Q: The target is the Cyanophage baseplate Pam3 plug gp18 domain-containing protein from Acinetobacter, or possibly one domain of it: MAIFKIPLISTNHRVNVALGKTTYTLQFIYRVNKWFVDILDLTGEYLIAAIPMVIGDNLLGQHQHIIQGGLYVSNTNEDEAHRFSDLGQTIQLYWSE

The starting binder is an antibody Fv, numbered sequentially along each chain: VH: QVQLQQSDAELVKPGASVKISCKASGYTFTDSLMHWAKQKPEQGLEWIGYIFPKNGYTKYNEKFKGKATLTADKSSSTAYMQLNSLTSEDSAVYFCKRGLFGHWGQGTTLTVSS VL: DIQMTQSPASLSVSVGETVTITCRASENIDYALAWYQQKQGKSPQLLVYAYGYLADGVPSRFSGSGSGTQYSLKINSLQSEDFGSYYCQHSYGNILTFGGGTRLEIK

The two are predicted to dock like this:
Amino acid sequence: MAIFKIPLISTNHRVNVALGKTTYTLQFIYRVNKWFVDILDLTGEYLIAAIPMVIGDNLLGQHQHIIQGGLYVSNTNEDEAHRFSDLGQTIQLYWSE
Amino acid sequence: QVQLQQSDAELVKPGASVKISCKASGYTFTDSLMHWAKQKPEQGLEWIGYIFPKNGYTKYNEKFKGKATLTADKSSSTAYMQLNSLTSEDSAVYFCKRGLFGHWGQGTTLTVSS
Amino acid sequence: DIQMTQSPASLSVSVGETVTITCRASENIDYALAWYQQKQGKSPQLLVYAYGYLADGVPSRFSGSGSGTQYSLKINSLQSEDFGSYYCQHSYGNILTFGGGTRLEIK
């Protein structure tokens, strides 16, 4: 079992990330006081949209038939608050095979 | 550019089966789900199900289990929907659709007539 | 199951008016929602997706808004080419749910 930290910056952005054997585009959007992640194919089409970046369950729990593995959030903010500046700081994202 | 080309209109008798094709081009066929939807004249859209061509996984609307069978041929970049035991209630336009917000096929009209 | 209630079912308006079409969900939903326009005999065409983004080539008189259980499509200064049917679509676990549709007719 390998765990990778996905490098993030504190802005709305996209990053190409290998999740298992396939490379995806992850898109990070801050909206109405919360960070969301979208998973796109390399052409920019949405595979999974608007996953709230909350701690707890695997973000891919309902999507294992598309992407097998775990995508988990940590948030060290009081009351698990989301600020725009928190992505890649107090809010982190991890991939687990 | 993305294109989904569906097979031609079908006129069939009750009780028969039909297989509608959706040939994809302009993207990697195995990277996206292929959804199918049904639309009767002047009615809304009904989701039938999807197939993930990469691994053949399917998910169906419960209403269409036993009625529809989704398959995909990776070598030809073609998705298929077979409809069985046809009745007049199956007369509709059927669409394939790439992913959540992607392109739609042009539609395939199925007419079930005795 | 999440139910999507689209209103109004039909609307008769004049060119130049402003129109709002609403989709309401039976429970809170995420921004994985789209709006489509469909002309008679054609396939649906994407207008608005995700967080209210306009699809390529869609005029700025179209806008999407909403959060939680209620989402709206607004058409400012209606044009003659805007008449047709409109549908919302929501995704939950890659299960698609369509609204019942809104037929927009010229008055």

Where does it sit?

A: On the target's strand residues Ile29, Arg31, Phe36 and Asp38, the loop from Asp41 to Pro52, and a patch formed by Gln62, His63, His65 and Ile66. All structures and binding outcomes here are computer predictions, not measurements.

Q: The first step pairs heavy-chain D31E and F52Y. Asp31, in CDR-H1, only grazes target Asp41 and Leu47, while Phe52, in CDR-H2, rests on target Ile66. What happens?

A: The pair is predicted to be beneficial, and both are kept. Heavy-chain Glu31 lies against target Asp41, Leu42 and Thr43, and heavy-chain Tyr52 stays on target Ile66. Heavy-chain Tyr27 and Ser32 gain contacts with target Thr43, although heavy-chain Tyr50 loses its hold on target His65 and heavy-chain Arg98 its salt bridge to target Asp41. Glutamate's longer reach may help, but neither substitution is tested alone.

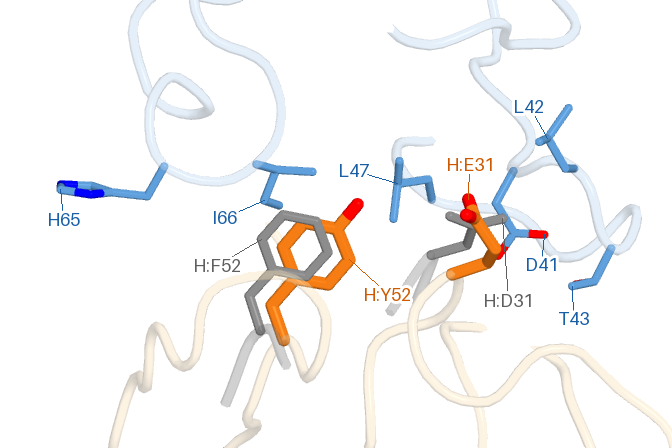
Heavy-chain D31E and F52Y, with old side chains gray, new ones orange, and target Asp41, Leu42, Thr43, Leu47, His65 and Ile66 blue. In every panel, a dashed line is a polar contact in that particular model; the text goes by what most predictions agree on, which may be fewer bonds.

Q: What about light-chain G93D? This CDR-L3 glycine just brushes target Gln62 and His63.

A: It is predicted to be neutral, so the glycine stays. The aspartate settles against target Gln62, a contact that apparently adds little here.

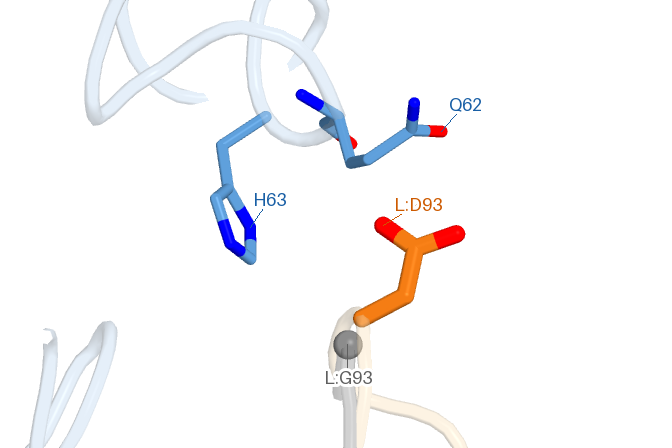
Light-chain G93D beside target Gln62 and His63.

Q: And light-chain D30Y, in CDR-L1, where the aspartate leans on target Phe36?

A: The prediction is strongly deleterious. The variant cannot be placed reliably on the target, so there are no contacts to explain why a plausible aromatic pairing fares badly.

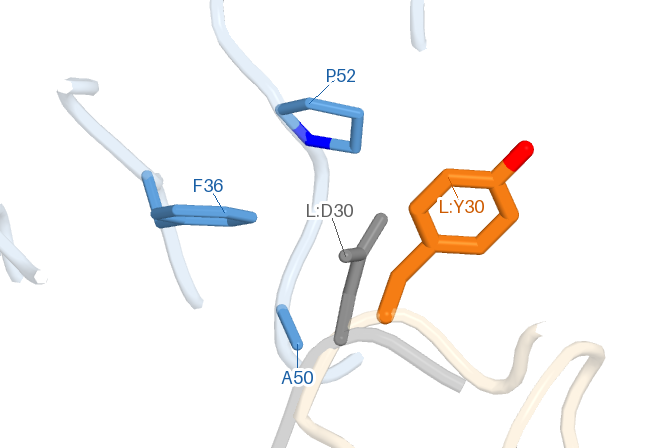
Light-chain D30Y with target Phe36, Ala50 and Pro52.

Q: Suppose light-chain D30Y and G93D come together with heavy-chain G99S. That CDR-H3 glycine skims target Glu45 and Tyr46.

A: This too is predicted to be strongly deleterious. Light-chain Tyr30 meets target Phe36, and light-chain Asp93 hydrogen-bonds to target His63. Heavy-chain Ser99 touches target Glu45 and bonds to the backbone of target Tyr46. However, the backbones of heavy-chain Phe101 and Gly102 lose their hydrogen bonds to target Glu45. Serine may distort CDR-H3, though D30Y was already costly alone.

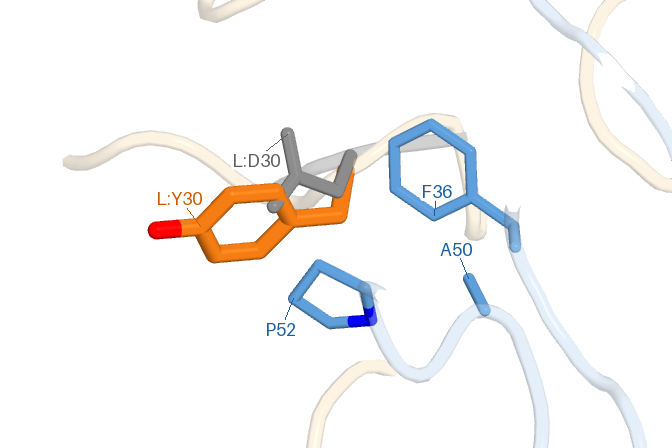
Light-chain D30Y in the combined variant, near target Phe36, Ala50 and Pro52.

Q: Next is light-chain Y51D, in CDR-L2. The tyrosine covers target Ile29, Arg31, Phe36 and Asp38, hydrogen-bonding to Asp38 and, through its backbone, to Arg31.

A: The substitution is predicted to be beneficial and joins the best design so far. The aspartate forms a salt bridge with target Arg31, while light-chain Tyr31 takes over the contacts with target Ile29 and Asp38, including a hydrogen bond to the latter. The gain probably comes from adding a charge pair while a neighbor fills much of the old ring's role.

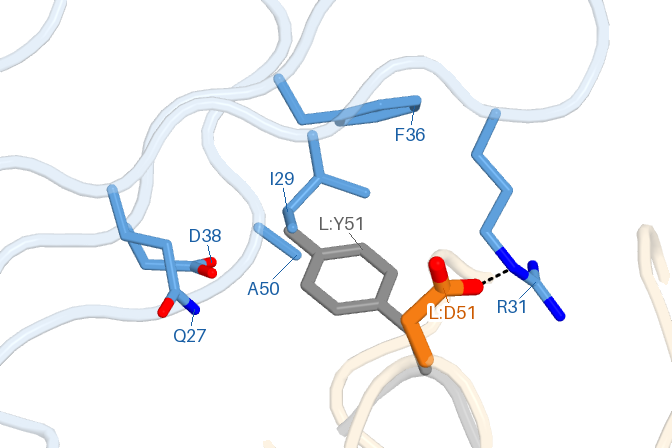
Light-chain Y51D among target Gln27, Ile29, Arg31, Phe36, Asp38 and Ala50.

Q: How does heavy-chain F101Y fare? This CDR-H3 ring lies against target Tyr46, and its backbone bonds to target Glu45.

A: It is predicted to be deleterious. Tyrosine keeps both interactions, and light-chain Asn94 even gains a hydrogen bond to target His63, so the contacts do not explain the result. Perhaps the added hydroxyl is costly to bury.

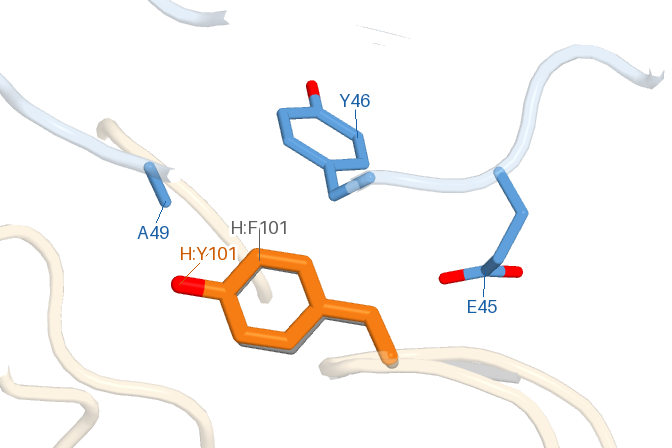
Heavy-chain F101Y with target Glu45, Tyr46 and Ala49.

Q: What if that position takes heavy-chain F101V, along with heavy-chain Y50F and light-chain Y92W? Heavy-chain Tyr50 hardly reaches target His65 and Ile66, and light-chain Tyr92 only grazes target Gln62.

A: Together they are predicted to be deleterious. Heavy-chain Phe50 meets target Ile66 and heavy-chain Val101 retains the old ring's partners, but light-chain Trp92 finds no stable contact. Heavy-chain Leu33 slips off target Ile66, and light-chain Tyr49 off target Tyr46. Looser packing may be responsible, though no single substitution can be blamed.

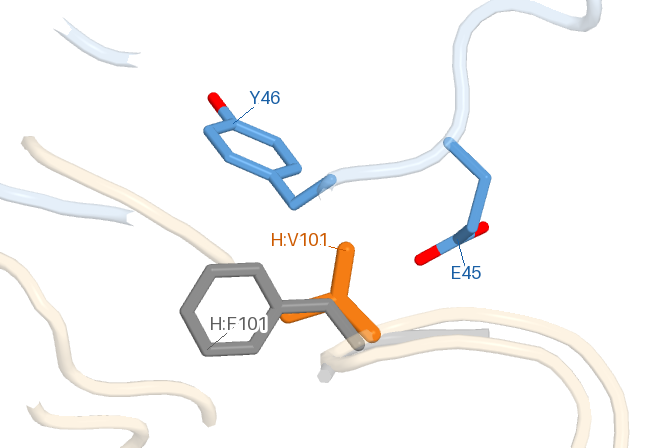
Heavy-chain F101V next to target Glu45 and Tyr46.

Q: Take heavy-chain L100R with light-chain D51L. The CDR-H3 leucine sits on target Tyr46, and the aspartate pairs with target Arg31.

A: That step is predicted to be strongly deleterious, with no dependable binding mode. Leucine cannot keep the salt bridge, and arginine brings charge to a hydrophobic contact. Either could account for it.

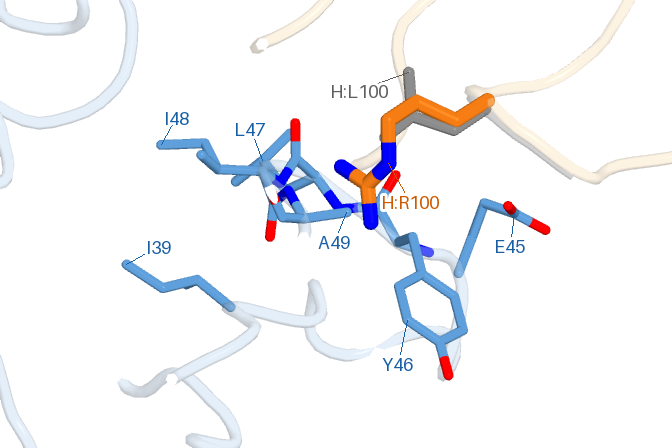
Heavy-chain L100R, overlaid on the earlier design's pose, with target Ile39, Glu45, Tyr46, Leu47, Ile48 and Ala49.

Q: Now heavy-chain Y52H and Y57S, plus light-chain Y31G. The two CDR-H2 tyrosines touch target Ile66 and His65, respectively. The light-chain tyrosine spans target Ile29, Arg31, Phe36, Asp38 and Ala50, with a hydrogen bond to Asp38.

A: The predicted effect is strongly deleterious, and the binder's placement becomes uncertain. Stripping away the ring that covers the target's strands is a likely cause, but both heavy-chain side chains shrink as well.

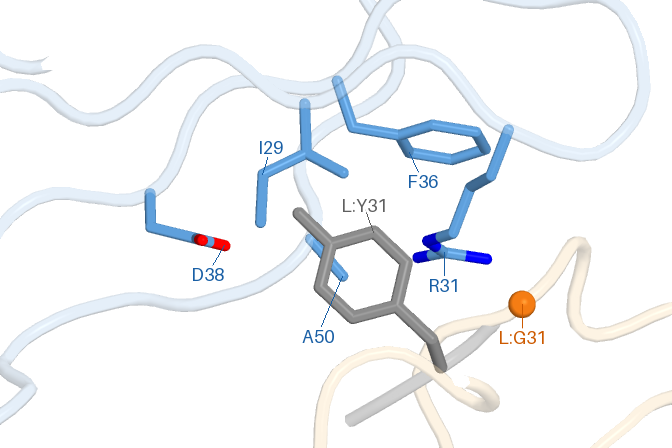
Light-chain Y31G facing target Ile29, Arg31, Phe36, Asp38 and Ala50.

Q: What of light-chain D51T, Y53S and G93I? Asp51 pairs with target Arg31, Tyr53 lightly touches target Gln27, Ile29 and Tyr46, and Gly93 brushes target Gln62 and His63.

A: These are predicted to be strongly deleterious, and no trustworthy complex emerges. Losing the salt bridge would fit both this step and the one containing light-chain D51L, although the smaller serine or bulky isoleucine could contribute.

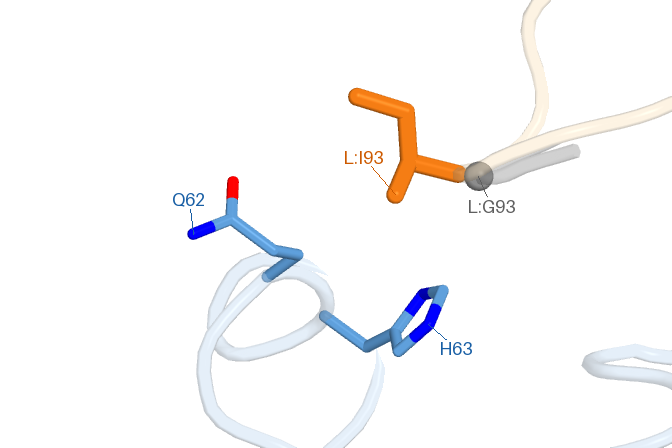
Light-chain G93I beside target Gln62 and His63.

Q: Another step combines heavy-chain L33M and N55Q with light-chain Y92R. The leucine contacts target Leu47 and Ile66, the asparagine hydrogen-bonds to the backbone of target His65, and the tyrosine grazes target Gln62.

A: The combination is predicted to be strongly deleterious. Methionine keeps both hydrophobic partners, but glutamine loses the hydrogen bond and arginine has no steady partner. Heavy-chain Tyr27 and Glu31 also come away from target Thr43. The backbone bond may need asparagine's shorter reach, though this step does not isolate it.

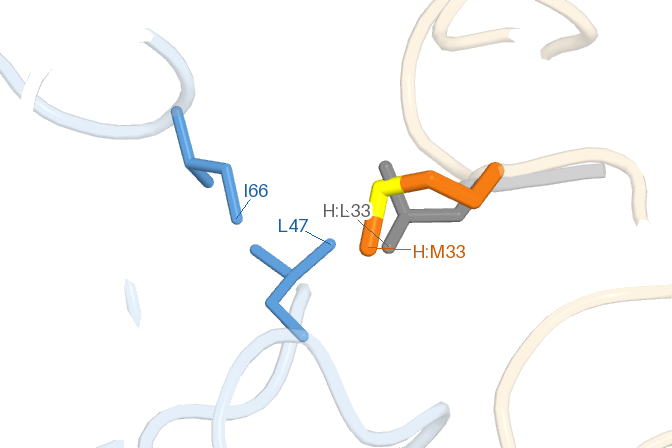
Heavy-chain L33M with target Leu47 and Ile66.

Q: And heavy-chain Y57N and G99S with light-chain Y53D? Heavy-chain Tyr57 rests on target His65, the glycine skims target Glu45 and Tyr46, and light-chain Tyr53 just reaches target Gln27, Ile29 and Tyr46.

A: A deleterious effect is predicted. Heavy-chain Asn57 stays on target His65 and bonds to its backbone, while light-chain Asp53 makes no lasting contact. Heavy-chain Ser99 again bonds to the backbone of target Tyr46, and again heavy-chain Phe101 loses its backbone bond to target Glu45. That recurring trade suggests glycine suits the shape of CDR-H3 better.

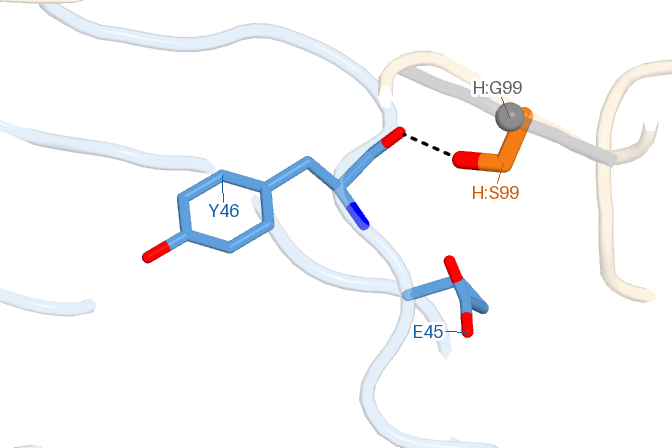
Heavy-chain G99S near target Glu45 and Tyr46.

Q: What does heavy-chain E31K do? The glutamate lies along target Asp41, Leu42 and Thr43.

A: It is predicted to be strongly deleterious, leaving no reliable structure to interpret. Lysine might seem a natural partner for target Asp41, so simple charge matching does not explain this. Since the design with aspartate also trailed, both length and charge may matter.

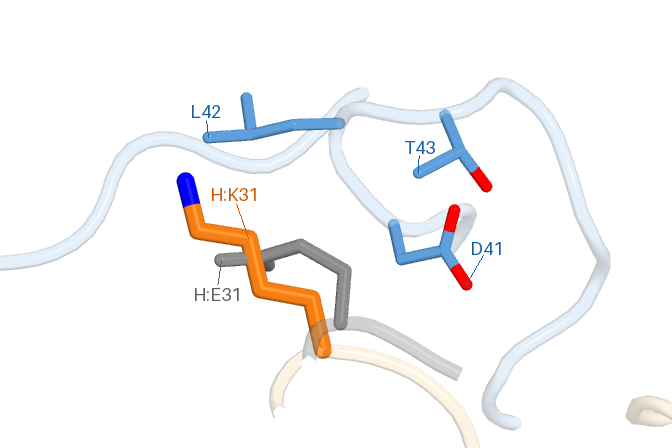
Heavy-chain E31K, overlaid on the earlier design's pose, with target Asp41, Leu42 and Thr43.

Q: Consider heavy-chain T28L together with F101Y. The CDR-H1 threonine scarcely touches target Thr43, and the phenylalanine engages target Glu45 and Tyr46.

A: The pair is predicted to be strongly deleterious. Leucine remains at the margin and tyrosine preserves the ring's contacts. F101Y alone was less damaging, which suggests T28L adds a cost that the contacts do not reveal.

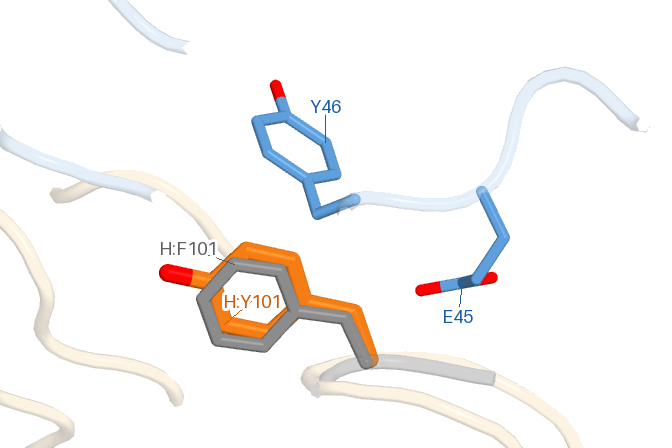
Heavy-chain F101Y in the paired variant, with target Glu45 and Tyr46.

Q: How about light-chain D30Y, Y92L and G93D? In the best design so far, Asp30 touches target Ala50, Tyr92 grazes target Gln62, and Gly93 brushes target Gln62 and His63.

A: This set is predicted to be beneficial, and all three carry forward. Light-chain Tyr30 nestles against target Phe36 and Pro52, light-chain Leu92 lightly meets target Ala49 and Ala50, and light-chain Asp93 hydrogen-bonds to target Gln62. Heavy-chain Leu100 also gains contact with target Ile48.

Earlier, D30Y alone was strongly deleterious and G93D neutral, so context seems decisive. The smaller residue at light-chain position 92, or the intervening light-chain Y51D, may let the new ring fit.

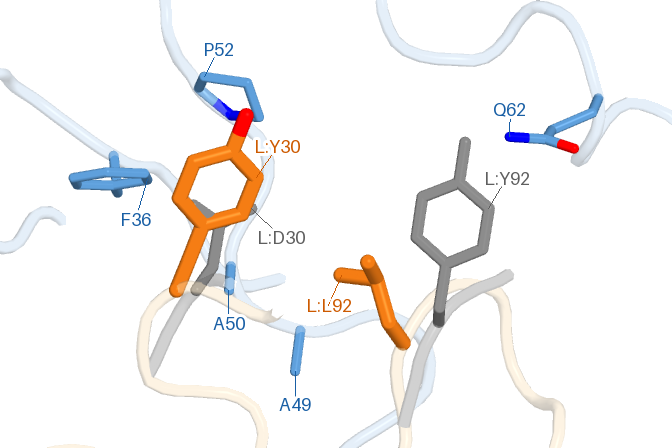
Light-chain D30Y and Y92L with target Phe36, Ala49, Ala50, Pro52 and Gln62.

Q: Then come heavy-chain S32T and F101L. The serine hydrogen-bonds to target Asp41 and Thr43 and touches target Glu45, while the phenylalanine still engages target Glu45 and Tyr46.

A: They are predicted to be strongly deleterious, and no convincing arrangement is found. Threonine's methyl group may crowd a tight polar site, or leucine may be a poor substitute for the flat ring.

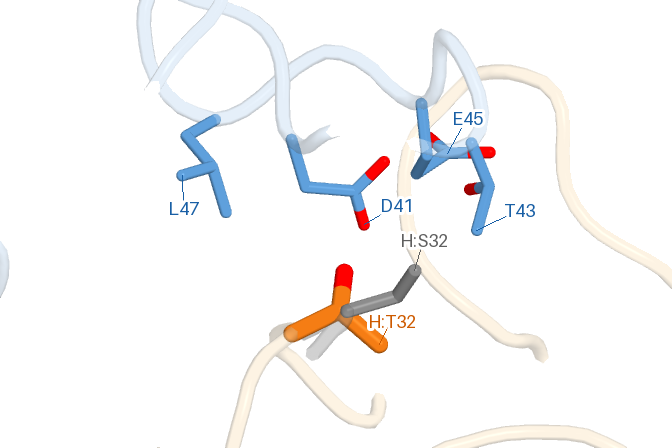
Heavy-chain S32T among target Asp41, Thr43, Glu45 and Leu47.

Q: What about heavy-chain Y27T, where the CDR-H1 tyrosine leans on target Thr43?

A: The substitution is predicted to be deleterious. Threonine makes no steady target contact, heavy-chain Glu31 leaves target Asp41 and Thr43, and heavy-chain Ser32 loses its hydrogen bond to target Asp41. The ring probably braces CDR-H1 so that its neighbors can reach the target.

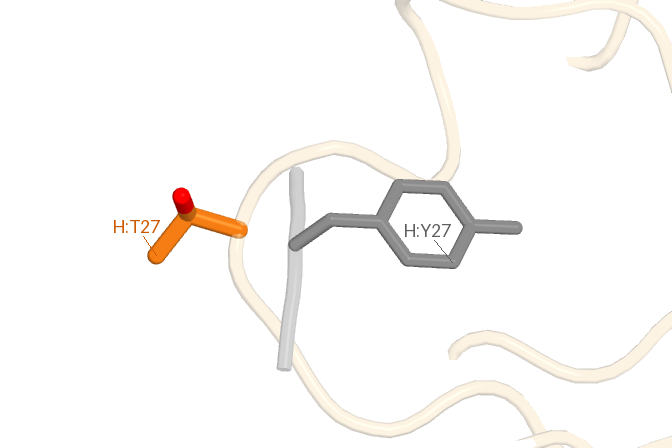
Heavy-chain Y27T, with the old binder overlaid on the new pose and no target residue close enough to draw.

Q: Which design is best overall?

A: The one carrying heavy-chain D31E and F52Y and light-chain D30Y, Y51D, Y92L and G93D. Its predicted binding is far better than the starting design's, and its interface is modelled with confidence.

Its sequence is: VH: QVQLQQSDAELVKPGASVKISCKASGYTFTESLMHWAKQKPEQGLEWIGYIYPKNGYTKYNEKFKGKATLTADKSSSTAYMQLNSLTSEDSAVYFCKRGLFGHWGQGTTLTVSS VL: DIQMTQSPASLSVSVGETVTITCRASENIYYALAWYQQKQGKSPQLLVYADGYLADGVPSRFSGSGSGTQYSLKINSLQSEDFGSYYCQHSLDNILTFGGGTRLEIK

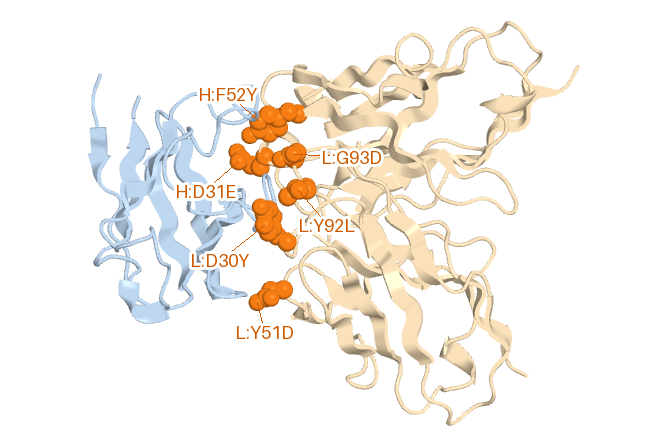
The whole final complex, with the target pale blue, the binder pale orange, and side chains that differ from the start as orange spheres.

Q: So what does this target want from a binder?

A: Around target Asp41 and Thr43, the predictions favor a supporting ring at heavy-chain position 27, glutamate at 31 and a small hydrogen-bonding serine at 32. Along target Glu45 to Ile48, they favor backbone hydrogen bonds and nonpolar packing from a CDR-H3 built on heavy-chain Gly99, Leu100 and Phe101. Heavy-chain Leu33 and Tyr52 cover target Leu47 and Ile66, while the short amide of heavy-chain Asn55 and the ring of Tyr57 beside it hold target His65.

On the light chain, they favor aspartate at 51 opposite target Arg31 and tyrosine at 31 across the strands. Light-chain Tyr30 on target Phe36 and Pro52, and light-chain Asp93 at target Gln62, are favored only in the design that also has light-chain Leu92 and Asp51.

They disfavor lysine at heavy-chain position 31, threonine at 27 and tyrosine at 101. Replacing heavy-chain Gly99 or Leu100, or light-chain Tyr31 or Asp51, also looks risky, though that evidence comes only from combined substitutions. So does gaining a new contact at the expense of the backbone bonds to target Glu45.